Varying a minibinder against prefoldin subunit 6

The starting design was a 90-residue minibinder that laid its first strand alongside a strand of its target, prefoldin subunit 6 from flowering plants (Mesangiospermae). Its helices rested against a neighbouring loop and the target's helices. All structures and binding effects here were computed, and none is an experimental measurement.

The target sequence: MGSSSALRELQRELETKTNDHSKIQKDISKNHQVRKKYTIQLGENELVLKELDLLSDDANVFKLIGPVLVKQDLAEARANVRKRIEYITAELKRLDATLQDMEEKQNSKKEAIFKIQQRIQSLQAGKAKA

The starting binder: QPNVVIYNDYDKQEEYLDGLDVDGLRRVLEALARLLAKVKRALAAAIAASSGSSASISRITVLKIGVRFVEKGIELAREFLRRKEEEDNQ

Folding the sequences together gives this model.
Amino acid sequence: MGSSSALRELQRELETKTNDHSKIQKDISKNHQVRKKYTIQLGENELVLKELDLLSDDANVFKLIGPVLVKQDLAEARANVRKRIEYITAELKRLDATLQDMEEKQNSKKEAIFKIQQRIQSLQAGKAKA
Amino acid sequence: QPNVVIYNDYDKQEEYLDGLDVDGLRRVLEALARLLAKVKRALAAAIAASSGSSASISRITVLKIGVRFVEKGIELAREFLRRKEEEDNQ
Repeated sequence: MGSSSALRELQRELETKTNDHSKIQKDISKNHQVRKKYTIQLGENELVLKELDLLSDDANVFKLIGPVLVKQDLAEARANVRKRIEYITAELKRLDATLQDMEEKQNSKKEAIFKIQQRIQSLQAGKAKA
Repeated sequence: QPNVVIYNDYDKQEEYLDGLDVDGLRRVLEALARLLAKVKRALAAAIAASSGSSASISRITVLKIGVRFVEKGIELAREFLRRKEEEDNQ
């Protein structure tokens, strides 16, 4: 079990950890995109609910399903928008928790990579001096 | 004249769009583009005819809501189209 074998094993471990870091970075990016989409949808639905609450009881309300307008009761329209807001709010809470967990894992991978790089440097520096 | 409001029921929209193939989604997008043009023309006409009365302001407000919801319907349909095109290419 010579220094050359230990160096090759560390280099293999570095490649594995670097690949793992890249995968989690991609997953973090995907989750940020979903979080951004829901944040935009939340703001839009909150604005829509505010405008629906300003309408008189005699307003004609249609829901859009595909390209088709379907008549809807105003109270049901308010309830549907409120339910969507509640859903998005819950999803954002879950996404924030998931992102926090992923960022903790990413930091652990960074630290592991840094340690492996330092061990490789120590092994290489020791060989040069010898 | 009563106010007309258009909104998306996202659950029913997602269910409807998920049931369509690529050709169906393209047809929905074409129909939504025509609907958007109609609502935007109605909005422009309401603005041009506006007297500043509370009825005129209310009509403009609900037509703006209608435009916003149709635009979100288009955005959602485009998302489903992109997913289905990716599935067909795999």

The binder's Asn3, Val5 and Tyr7 made backbone hydrogen bonds along target Asn60, Phe62 and Leu64. Its Tyr16, Val28, Ala31 and Leu32 gathered around target Pro67 in the loop, and its Lys72 formed a salt bridge with target Glu44. Each design mutated the best binder so far, called the template.

Mutating valine 5 to aspartate left predicted affinity about level, and the template stayed. This strand position kept its backbone bond to target Phe62 but lost the one to Asn60. Valine had bonded through its backbone, so there was probably little side-chain packing to lose.

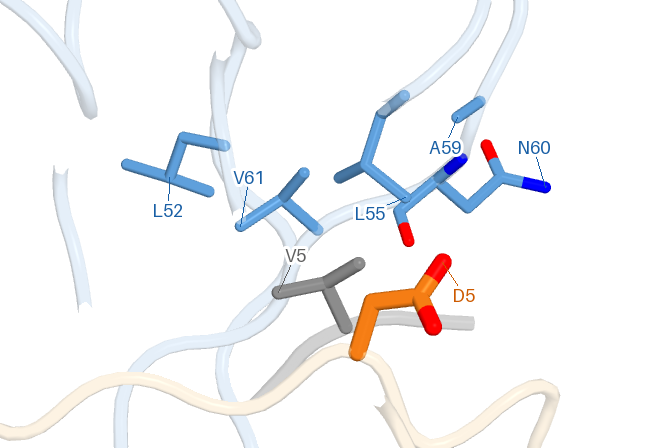
Valine 5 to aspartate, with the old side chain gray, the new one orange, and target residues including Leu52, Leu55 and Asn60 blue. Here and below, any dashes link polar atoms that lie close in one sampled model; the text counts only contacts that most of the models share.

A design combining leucine 32 to arginine, arginine 68 to valine and phenylalanine 69 to tyrosine underperformed badly in silico. It could not be placed reliably. In the template, Leu32 had touched target Leu64 and Pro67, and Phe69 target Val48. A charge beside the nonpolar loop may have hurt, but no mutation was isolated.

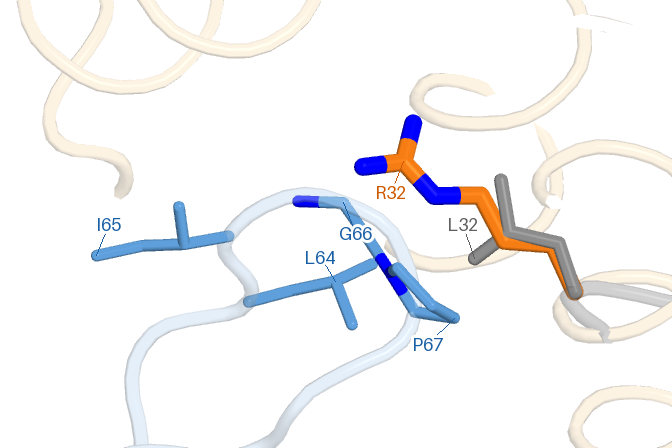
Leucine 32 to arginine, overlaid on the template's pose beside target Leu64 through Pro67.

Tyrosine 7 to tryptophan, leucine 32 to histidine and valine 62 to tryptophan together matched the template in silico and were dropped. Trp7 preserved the strand pairing. His32 gave up target Leu64 but hydrogen-bonded to the Gly66 backbone, while Trp62, on the third helix, reached target Glu51 and Leu55. Gains and losses may have cancelled.

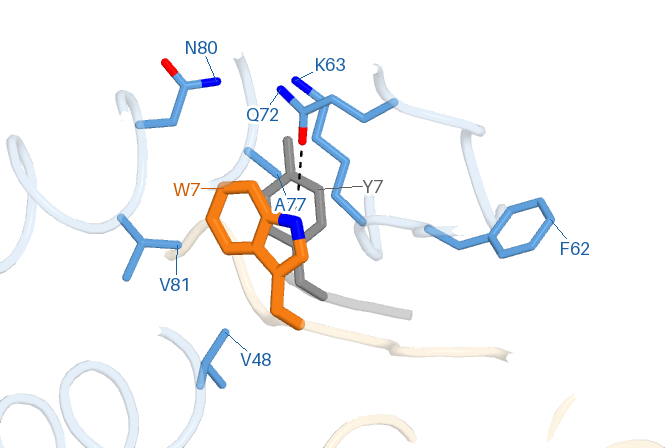
Tyrosine 7 to tryptophan, near target Val48, Lys63, Gln72 and Val81.

Predicted affinity also held steady with asparagine 3 to tryptophan, alanine 31 to leucine and valine 62 to tryptophan, so none was kept. Trp3 lost the backbone bond to target Asn60, Leu31 met target Pro67 as alanine had, and Trp62 touched target Glu51. Extra bulk brought no evident net benefit.

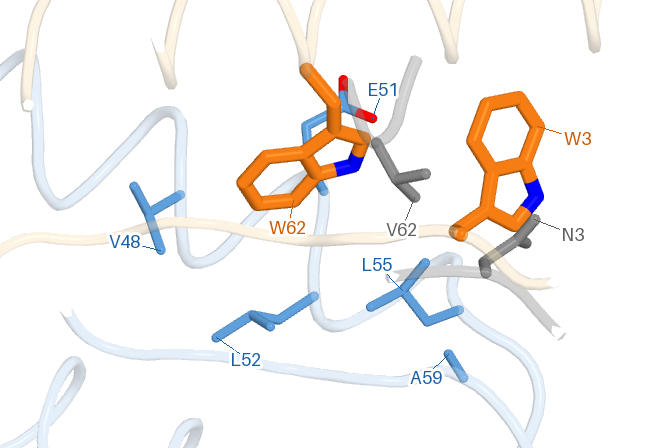
Asparagine 3 and valine 62, each to tryptophan, near target Glu51, Leu55 and Ala59.

Glutamate 14 to tyrosine with tyrosine 16 to valine sharply decreased predicted affinity. No dependable pose emerged. Of these first-helix residues, only Tyr16 had made steady contact, covering target Ile65, Gly66 and Pro67, so losing its broad ring seemed the likelier cause.

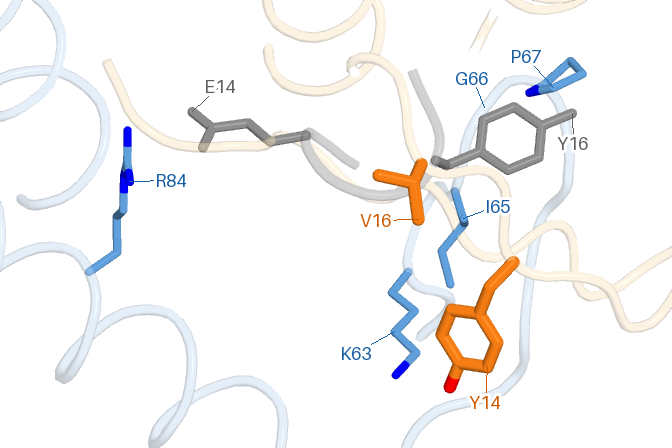
Glutamate 14 to tyrosine and tyrosine 16 to valine, overlaid on the template's pose near target Ile65, Pro67 and Arg84.

The combination of isoleucine 6 to lysine, tyrosine 7 to tryptophan and glutamate 79 to aspartate was expected to reduce affinity. Its placement was uncertain. Trp7 had been tolerated earlier and Glu79 had no steady partner, so suspicion fell on lysine replacing a hydrophobic contact with target Leu69.

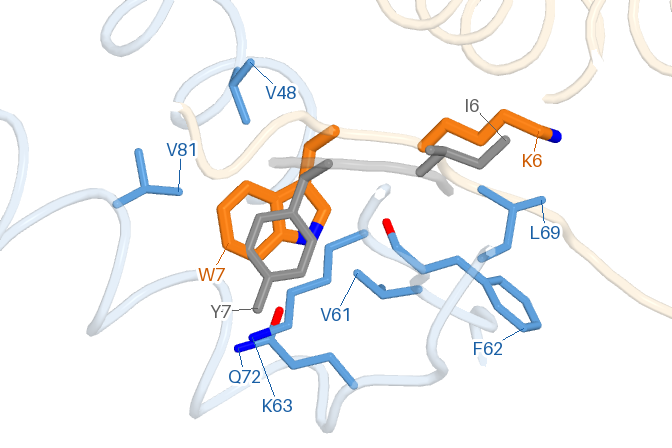
Tyrosine 7 to tryptophan and isoleucine 6 to lysine, near target Phe62, Lys63 and Leu69.

Valine 5 to leucine greatly increased predicted affinity, and this design became the template. Leu5 kept the backbone bonds and added packing against target Leu52 and Leu55. One carbon longer than valine, it apparently reached a hydrophobic patch that neither valine nor aspartate had used. The binder's Pro2 and Thr61 also picked up target Asp58 and Glu51, respectively.

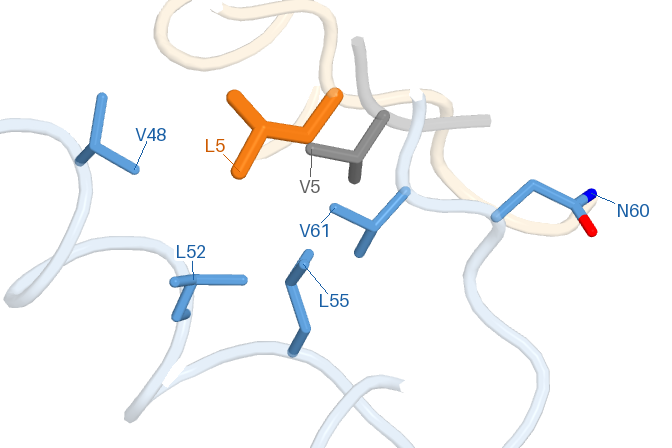
Valine 5 to leucine, beside target Leu52, Leu55 and Val61.

Changing leucine 5 to isoleucine gave a design that underperformed in silico. Ile5 still touched both target leucines, but the binder's Pro2 lost target Asp58 and its Tyr7 lost target Val48. Branching closer to the backbone may have shifted the strand, suggesting that shape mattered alongside hydrophobicity.

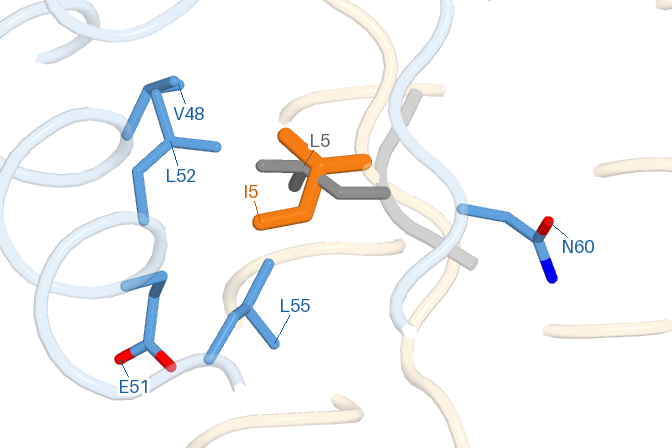
Leucine 5 to isoleucine, beside target Glu51, Leu52 and Leu55.

With leucine 5 to tyrosine, tyrosine 16 to threonine and valine 28 to phenylalanine, predicted affinity decreased steeply. The bound arrangement was unresolved. These mutations altered both the contact with target Leu52 and Leu55 and the cover over target Pro67, and either site could have been responsible.

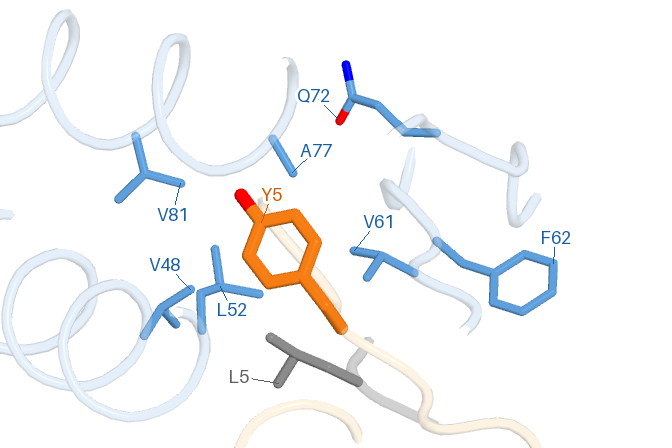
Leucine 5 to tyrosine, with target Val48, Leu52 and Val61.

Glutamine 13 to phenylalanine, alone, was expected to reduce affinity severely. There was no trustworthy pose to inspect. Gln13, on the first helix, had touched target Ile65 and hydrogen-bonded to the Gly66 backbone. A phenyl ring cannot make that bond and may also have been too large.

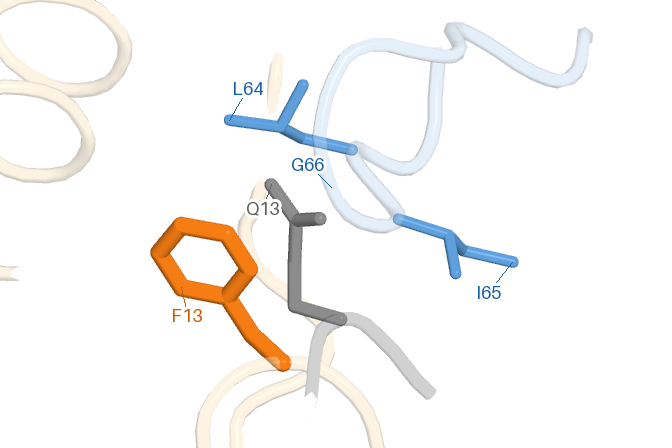
Glutamine 13 to phenylalanine, beside target Leu64, Ile65 and Gly66.

Tyrosine 10 to arginine with glutamine 13 to serine performed much like the template in silico and was set aside. Ser13 bonded to the backbones of target Leu64 and Gly66. Arg10, however, surrendered tyrosine's contacts with target Gln41 and Glu44 and sat near the target's positive Lys37, possibly offsetting any gain.

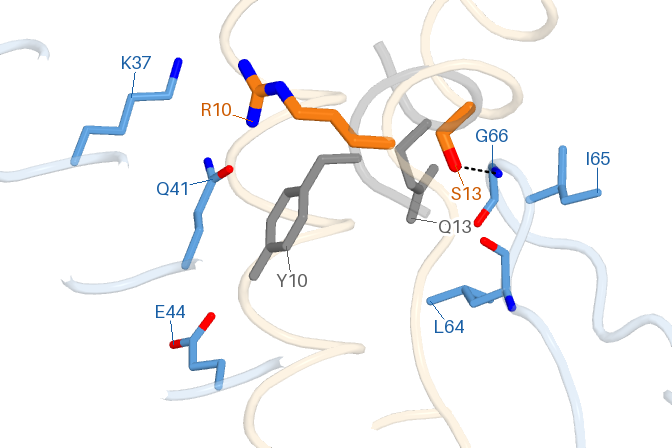
Glutamine 13 to serine and tyrosine 10 to arginine, with target Lys37, Glu44, Leu64 and Gly66.

Glutamine 13 to serine with valine 62 to asparagine outperformed the template in silico, and both were carried forward. Ser13 again bonded to target Leu64 and Gly66, and the binder's Asp9 gained a backbone bond to that leucine. Asn62 only grazed target Glu51, which valine had rested against. The small serine may have let the backbones approach, though it was never tested alone.

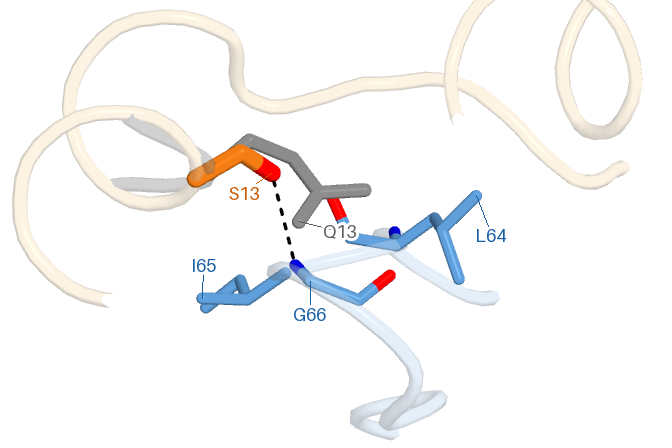
Glutamine 13 to serine, beside target Leu64, Ile65 and Gly66.

Tyrosine 16 to arginine and valine 28 to leucine together decreased predicted affinity. Leu28 still met target Pro67, but Arg16 merely brushed the loop, and the binder's Leu32 lost target Leu64. A flexible, charged chain was plausibly a poorer partner for proline than an aromatic ring.

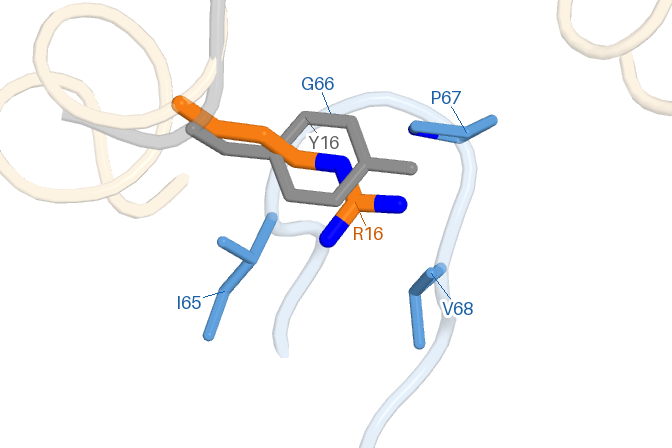
Tyrosine 16 to arginine, beside target Ile65 through Val68.

Glutamate 14 to lysine made little difference to predicted affinity and was not retained. In this template Glu14 had formed a salt bridge with target Lys37, whereas lysine found no steady partner. That bridge apparently contributed little.

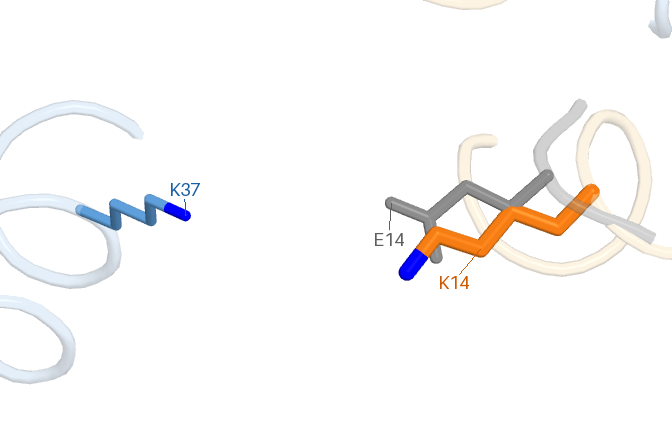
Glutamate 14 to lysine, with target Lys37.

Leucine 32 to methionine came out even in silico, so leucine stayed. From the second helix, Met32 kept target Pro67 and exchanged Leu64 for Gly66, suggesting some latitude in how the loop was covered.

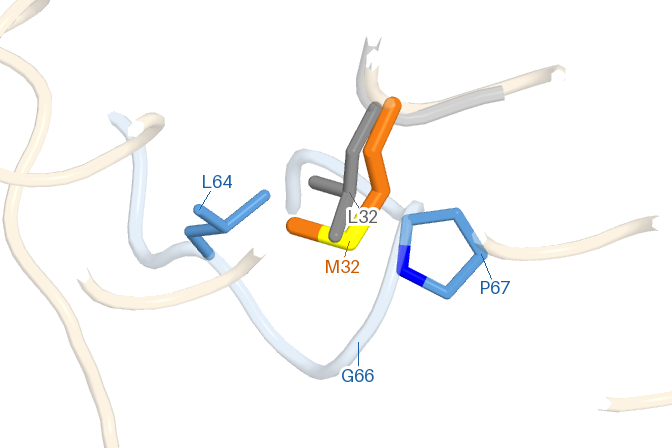
Leucine 32 to methionine, beside target Leu64, Gly66 and Pro67.

Pairing isoleucine 6 to methionine with valine 28 to tyrosine was expected to reduce affinity greatly. Met6 still touched target Leu69, and Tyr28 lay against target Gly66 and Pro67. Yet the binder's Ser13 lost its bond to target Leu64, and its Leu32 lost target Leu64 and Pro67. The larger ring may have wedged its neighbours away, although methionine could have contributed.

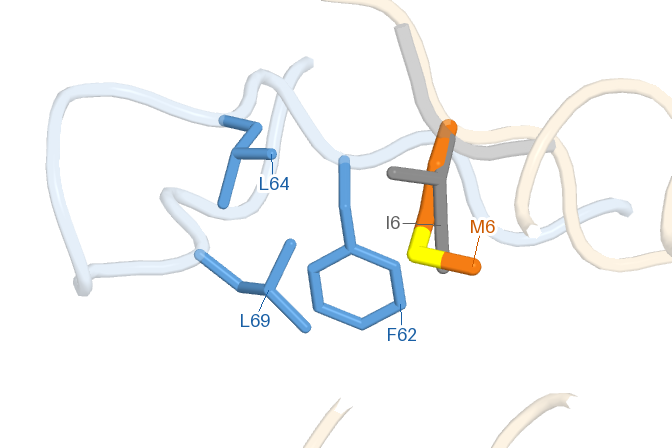
Isoleucine 6 to methionine, beside target Phe62, Leu64 and Leu69.

A design carrying isoleucine 6 to tyrosine and tyrosine 7 to tryptophan underperformed in silico. Tyr6 touched target Phe62 as well as Leu69, while Trp7 kept the strand pairing and traded packing against target Val61 and Phe62 for Gln72. The contacts did not clearly explain the decline.

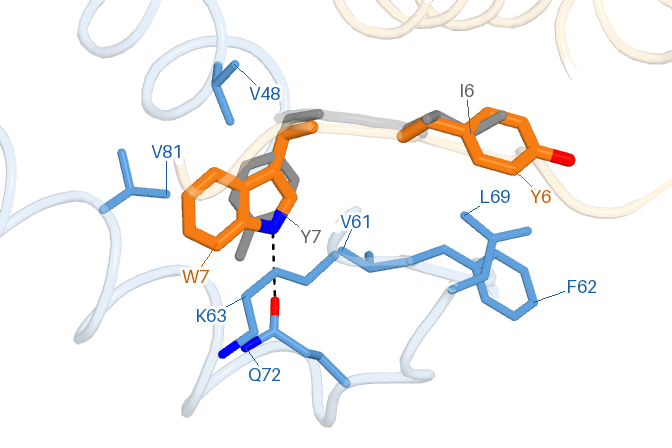
Tyrosine 7 to tryptophan and isoleucine 6 to tyrosine, near target Phe62, Leu69 and Gln72.

Asparagine 8 to isoleucine, phenylalanine 69 to glutamine and lysine 72 to arginine were together expected to enhance affinity, and all were kept. Ile8 settled against target Leu64, which asparagine had hardly reached. On the third helix, Gln69 loosened contact with target Glu44 and Val48, while Arg72 preserved the salt bridge to that glutamate. The new hydrophobic contact was a plausible cause, but the mutations were not separated.

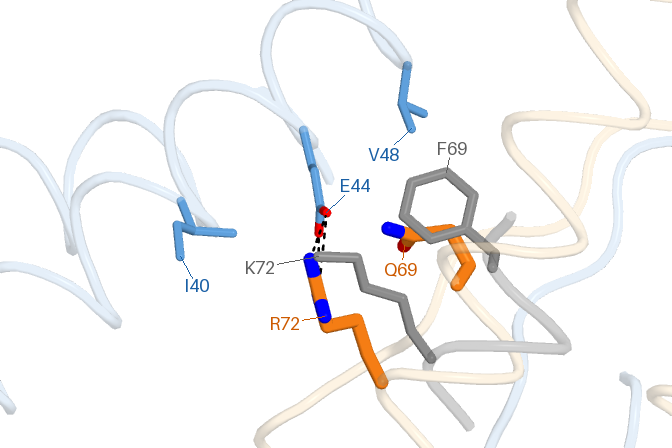
Phenylalanine 69 to glutamine and lysine 72 to arginine, beside target Ile40, Glu44 and Val48.

That design was the best overall. Carrying Leu5, Ile8, Ser13, Asn62, Gln69 and Arg72, it far outperformed the start in silico and had a confidently predicted interface.

Its sequence: QPNVLIYIDYDKSEEYLDGLDVDGLRRVLEALARLLAKVKRALAAAIAASSGSSASISRITNLKIGVRQVERGIELAREFLRRKEEEDNQ

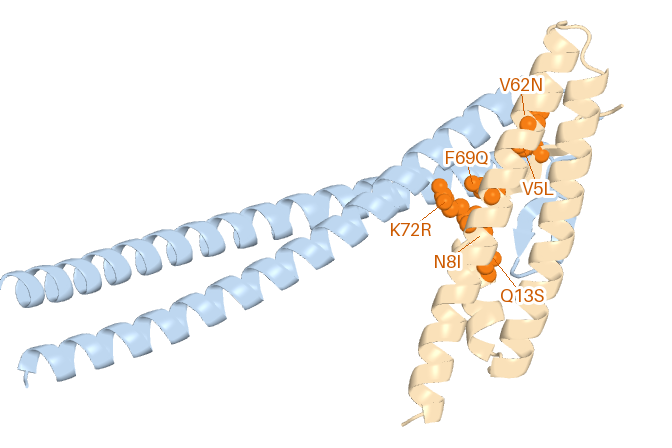
The final complex, with the target pale blue, the binder pale orange, and side chains that differ from the start as orange spheres.

For this target, the predictions favored a binder strand paired with target Asn60 through Leu64 and dressed with well-fitted hydrophobic side chains. The clearest case was leucine at binder position 5, against target Leu52 and Leu55. Alongside it, Ile6 met target Leu69, Tyr7 bridged the target's strand and helices, and Ile8 met target Leu64.

Around the target's loop, they favored a hydrogen-bonding side chain such as serine at binder position 13, an aromatic ring at 16, and modest nonpolar residues at 28 and 32. Every template also held a positive residue at 72, facing target Glu44. The predictions argued against isoleucine at 5 and phenylalanine at 13 and, less firmly because those mutations came in groups, against replacing Ile6 or Tyr16, adding a ring at 28, or putting arginine at 32.